Minibinder design against the Cro transcriptional regulator

The target was the DNA-binding transcriptional regulator Cro from Burkholderiaceae.

Target sequence: MNLTKQQATDIFGSGAALARALGITKGAVSQWPDQLDQQRTAMVIGAAVQHGKPIPDGFANQHAQVPA

Starting binder sequence: SSRGEREALVREAEELLAEAQAALKNPTPEKVAEIARRRKEIDDRYARIRAELLADVSEEDLPPEQQAFLRKYASLSGQIPYYIVMSQNKLAAQ

All structures and outcomes here were computed predictions, and none was measured in an experiment.

1. Asn89→Val replaced a residue on the binder's third helix that rested against target Ala60 and Asn61. Relative to the starting design, the replacement reduced predicted binding. The mutant could not be placed reliably on the target; a branched, nonpolar valine may have suited this loop less well than an amide.

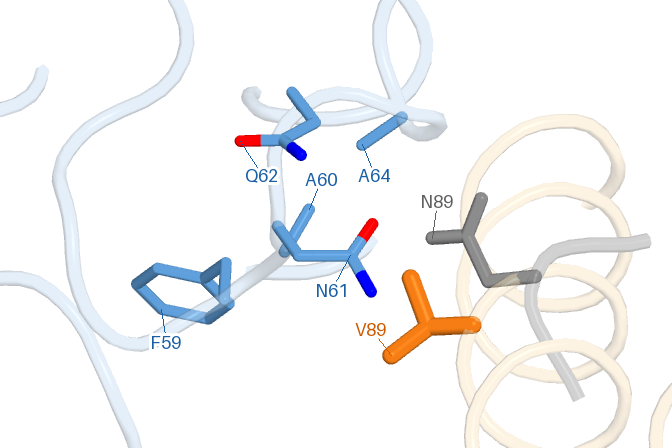
Asn89→Val near target Ala60 and Asn61, with the old side chain gray, the new one orange and target residues blue. Here and below, any dashes link polar atoms that lie close in one sampled model; the text counts only contacts that most of the models share.

2. Gln79→Ile, Pro81→Lys and Tyr82→Arg were made together. Gln79 had touched target Gln39 and Ala42; Pro81, target Gly46, Gln50 and Val66; and Tyr82, target Ala42, Ile45 and Phe59. Predicted binding strength shrank, and no dependable complex emerged. Placing positive charges against a largely nonpolar surface was a plausible cause, although no single replacement could be blamed.

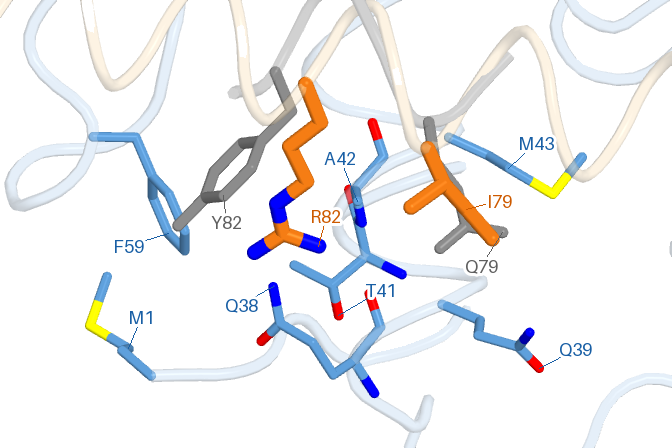
Tyr82→Arg and Gln79→Ile, overlaid on the earlier pose, near target Gln39, Ala42 and Phe59.

3. Arg39→Gln altered a residue on the binder's second helix that grazed target Gln50, Val66 and Pro67. With it introduced, modelled binding held about steady, and the starting design was retained. Glutamine brushed only Gln50, and binder Pro81 lost its packing against target Val66, suggesting that these contacts mattered little.

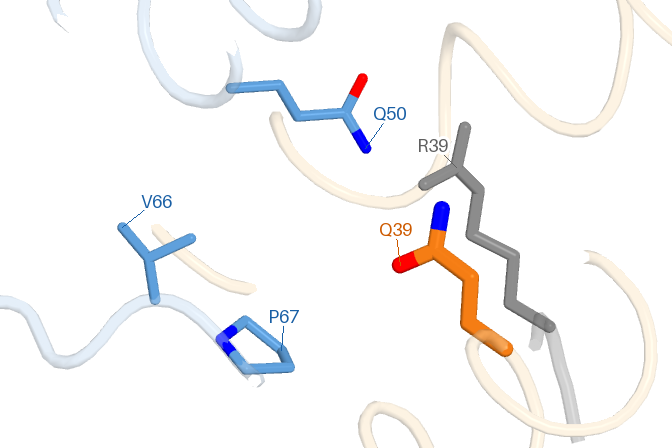
Arg39→Gln near target Gln50, Val66 and Pro67.

4. Tyr83→Leu removed a side chain that hydrogen-bonded to target Gln38. Weaker binding was computed for this mutant, whose position on the target was uncertain. Leucine's side chain cannot form that bond, which may explain the loss.

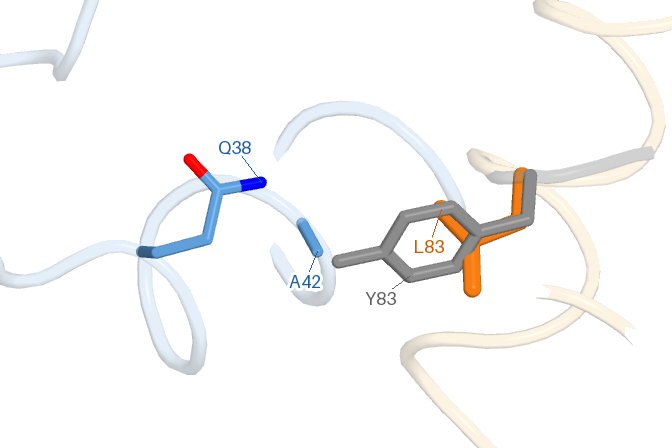
Tyr83→Leu, overlaid on the earlier pose, near target Gln38 and Ala42.

5. Ala74→Lys lengthened a third-helix residue that only just reached target Leu22. Compared with the starting design, the mutant ranked higher for predicted binding and became the best design so far. Lysine packed against Leu22, probably using the hydrocarbon part of its side chain to span a gap that alanine had left.

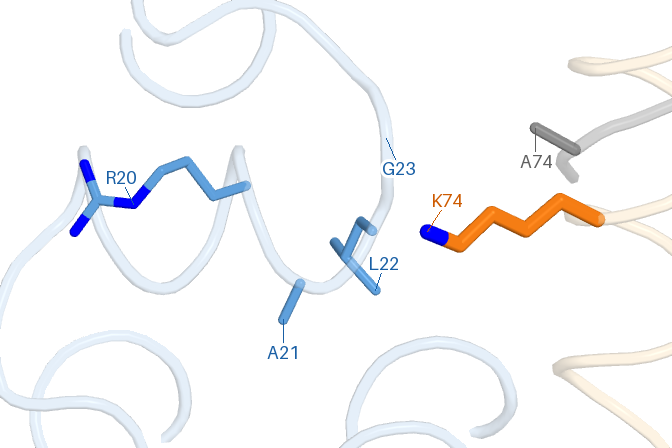
Ala74→Lys near target Ala21, Leu22 and Gly23.

6. Tyr82→Asn took away the ring that lay against target Ala42, Ile45 and Phe59. Relative to the best design so far, it greatly reduced predicted binding. No trustworthy arrangement was found, and a small polar amide probably could not cover this hydrophobic patch.

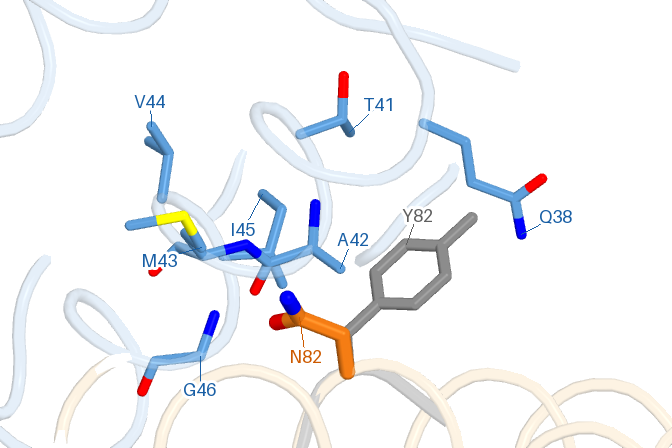
Tyr82→Asn, overlaid on the earlier pose, near target Ala42 and Ile45.

7. Gln79→Trp enlarged a third-helix residue that now sat against target Ala42 and Met43. Modelled binding strength fell sharply, leaving the mutant's placement unresolved. The rigid indole may have been too bulky to fit so close to the target helix.

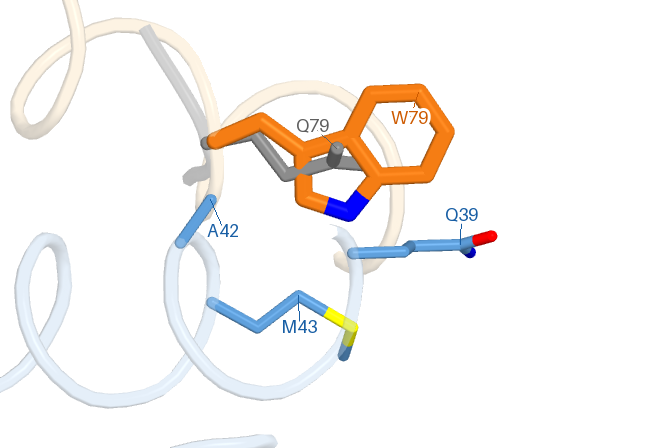
Gln79→Trp, overlaid on the earlier pose, near target Gln39, Ala42 and Met43.

8. Gln88→Met changed a third-helix residue that skimmed target Asn61, Ala64 and Gln65. Introducing it gave much looser predicted binding and no reliable complex. A polar amide may have suited this edge of the site, but such light contacts did not explain so large a loss.

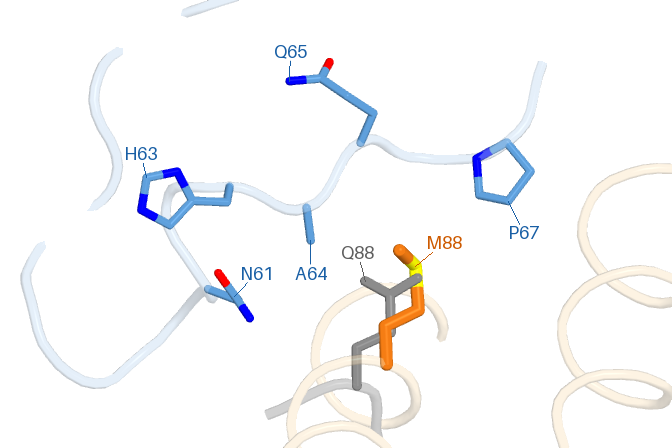
Gln88→Met near target Asn61, Ala64 and Gln65.

9. Gly78→Tyr added a side chain where the third helix had only faint contact with target Ala42, Met43, Gly46 and Ala47. Tighter binding was computed, and the replacement was carried forward with Lys74. The tyrosine packed against target Ala21, Leu22, Met43, Ala47 and Gln50, and hydrogen-bonded to His51 and the Ala21 backbone, so it probably helped by filling an empty hollow. Elsewhere, binder Lys40 met target Pro67 and binder Asn89 bonded to the backbone of target Phe59, while binder Pro81 and Tyr83 lost packing against target Gln50 and Ala42, respectively.

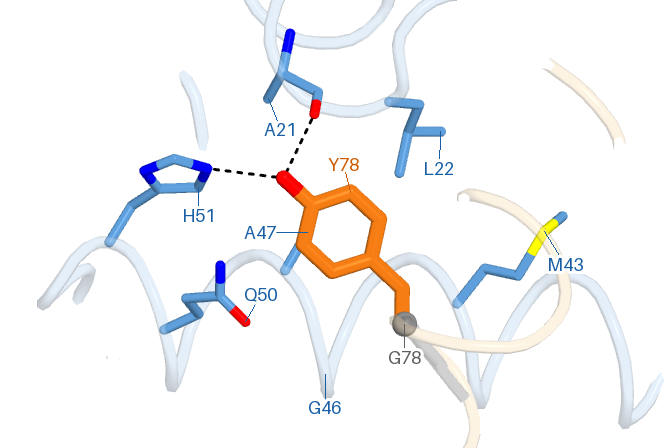
Gly78→Tyr near target Ala21, Leu22, Met43, Ala47 and His51.

10. Tyr82→Phe deleted only the hydroxyl from the ring facing target Ala42, Ile45 and Phe59. Against the best design so far, the mutant ranked lower for predicted binding. Phenylalanine kept the same packing partners, although binder Lys40 lost target Pro67. The hydroxyl apparently contributed something that these contacts did not reveal.

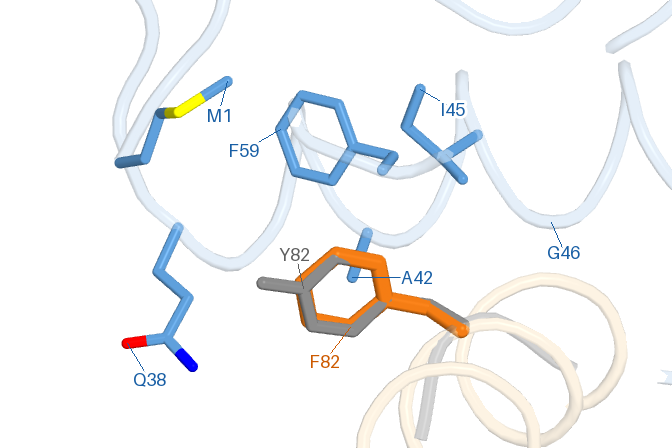
Tyr82→Phe near target Gln38, Ala42, Ile45 and Phe59.

11. Glu30→Ala, Ala36→Lys and Ile42→Leu were combined on the binder's second helix. Ala36 had brushed target Gln65 and Pro67, and the others had no consistent contact. Together they reduced predicted binding. Lys36 hydrogen-bonded to the Gln65 backbone, and binder Lys74 regained packing on target Leu22 that had lapsed, while binder Lys40 lost target Pro67. The cause could not be isolated, but a new hydrogen bond did not guarantee a gain.

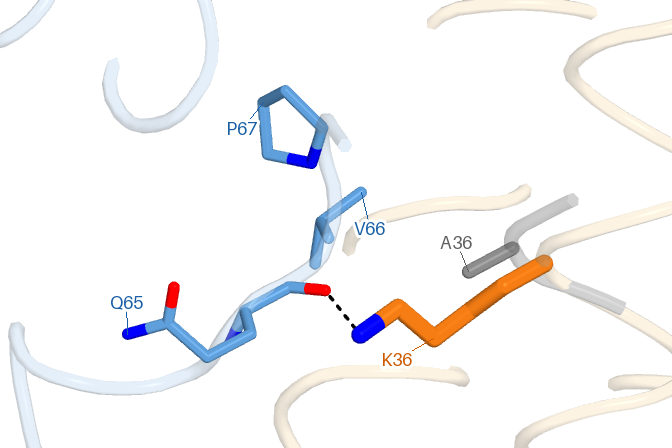
Ala36→Lys near target Gln65, Val66 and Pro67.

12. Lys40→Val, Tyr82→Leu and Val85→Gln were made together. Lys40 had touched target Pro67; Tyr82, target Ala42, Ile45 and Phe59; and Val85, target Val49 and Ala64. Predicted binding strength dropped steeply, with no well-defined complex. Losing the ring and making position 85 polar could each have disrupted hydrophobic packing, but the effects were not separable.

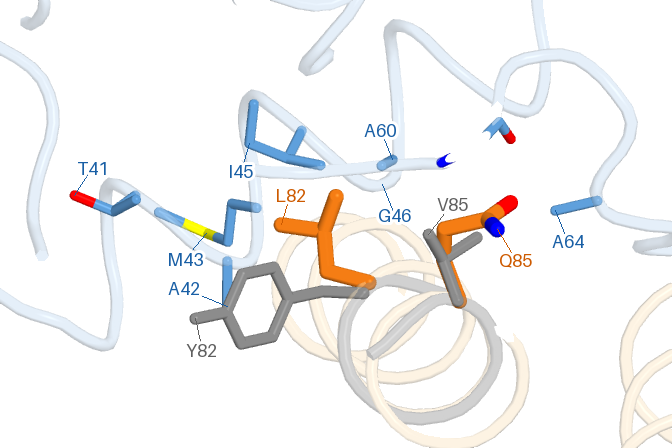
Tyr82→Leu and Val85→Gln, overlaid on the earlier pose, near target Ala42, Ile45 and Ala64.

13. Tyr78→Ile replaced the residue that bonded to target His51 and the Ala21 backbone and lay against Ala21, Leu22, Met43, Ala47 and Gln50. Introducing it gave tighter modelled binding, and it was kept. Isoleucine packed against target Met43, Gly46, Ala47 and Gln50. Binder Lys74, Pro81 and Tyr83 gained packing on target Leu22, Val49 and Ala42, respectively, while binder Lys40 lost target Pro67. The smaller side chain may have let the helix seat better, outweighing the lost hydrogen bonds.

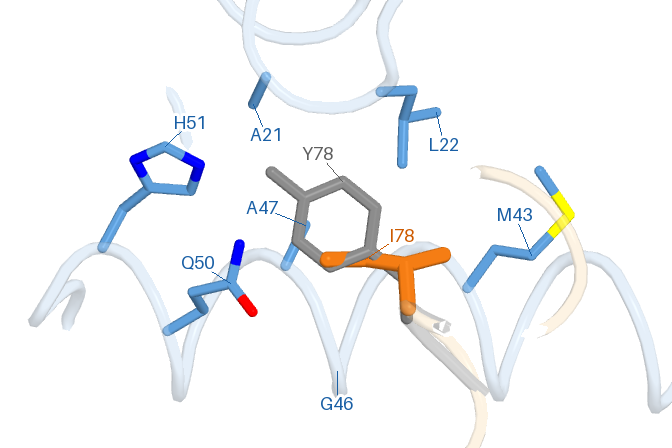
Tyr78→Ile near target Met43, Gly46, Ala47 and Gln50.

14. Tyr82→Ile replaced a residue that now hydrogen-bonded to target Gln38 as well as covering Ala42, Ile45 and Phe59. Far weaker binding was computed, and the mutant had no credible placement. As with phenylalanine, hydrophobicity alone seemed insufficient, suggesting that both ring and hydroxyl mattered.

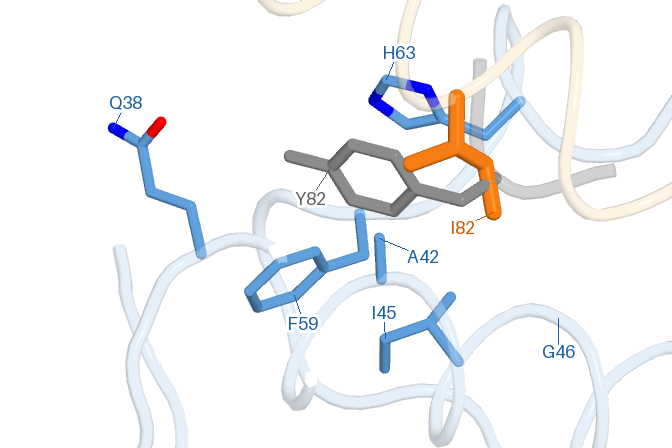
Tyr82→Ile near target Gln38, Ala42, Ile45 and Phe59.

15. Tyr73→Met, Ile78→Tyr and Pro81→Leu were combined. Tyr73 had no stable contact; Ile78 had touched target Met43, Gly46, Ala47 and Gln50; and Pro81, target Gly46, Val49 and Val66. Against the best design so far, the mutant ranked higher for predicted binding, and all three replacements were kept. Tyr78 restored the bonds to target His51 and the Ala21 backbone, Leu81 lay against target Gly46, Val49 and Gln50, and Met73 made no lasting contact. Binder Tyr83 lost its packing on target Ala42. Since isoleucine had earlier beaten tyrosine, the accompanying replacements probably mattered. Leucine may have made a more regular helix than proline, but it was never tested alone.

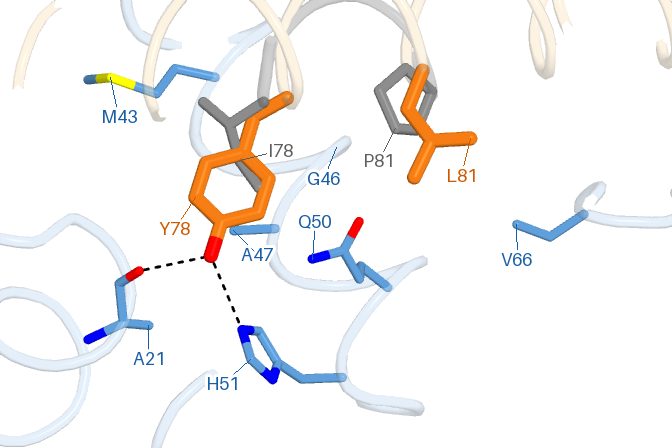
Ile78→Tyr and Pro81→Leu near target Ala21, Gly46, Gln50 and His51.

16. Lys40→Glu reversed the charge of a second-helix residue that by then had no persistent target contact. It did essentially nothing to predicted binding and was not kept. Glutamate also failed to engage the target, which probably explained why the charge made so little difference.

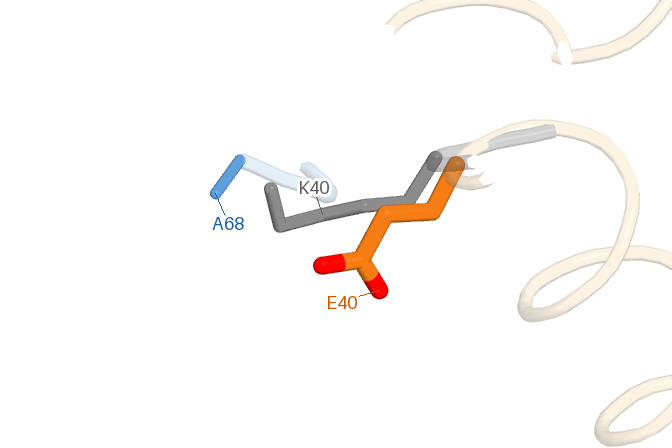
Lys40→Glu with target Ala68.

17. Ala36→Gly removed a second-helix methyl group that had no regular contact with the target. Predicted binding strength persisted at about the same level, and alanine was retained. Glycine just grazed target Pro67, consistent with a peripheral position.

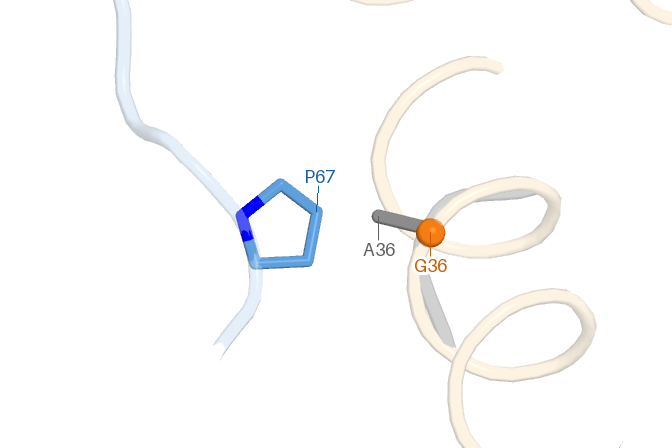
Ala36→Gly near target Pro67.

The best design overall was mutant 15, which carried Tyr73→Met, Ala74→Lys, Gly78→Tyr and Pro81→Leu. It ranked far above the starting design for predicted binding, and its interface was modelled with confidence.

Final binder sequence: SSRGEREALVREAEELLAEAQAALKNPTPEKVAEIARRRKEIDDRYARIRAELLADVSEEDLPPEQQAFLRKMKSLSYQILYYIVMSQNKLAAQ

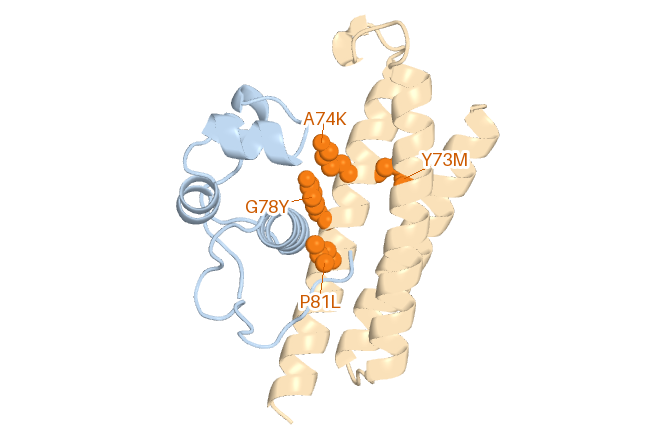
The final complex, with the target pale blue, the binder pale orange and side chains that differ from the start as orange spheres.

The predictions favored a binder that laid its third helix along the largely nonpolar surface from target Ala42 to Gln50. Binder position 82 needed tyrosine against target Ala42, Ile45 and Phe59, as every alternative tried fared worse. Position 78 benefited from a substantial side chain near target Met43 and Ala47. Isoleucine did better alongside binder Tyr73 and Pro81, while the best design paired Met73 and Leu81 with a tyrosine that reached target Ala21 and His51. A long side chain at binder position 74 was favored beside target Leu22, and nonpolar binder Leu81 and Val85 covered target Val49, with binder Met86 against target Phe59.

Around this core, the favored design kept polar groups: binder Tyr83 bonded to target Gln38, and binder Asn89 to the backbone of target Phe59. Binder Arg39 bonded to target Gln50, although replacing it earlier had made little difference. The predictions argued against tryptophan at binder position 79, leucine at 83, methionine at 88 and valine at 89. Less certainly, because they appeared only in combinations, positive charges at 81 and 82 and glutamine at 85 were also disfavored. The replacements tried on the second helix offered no predicted gain.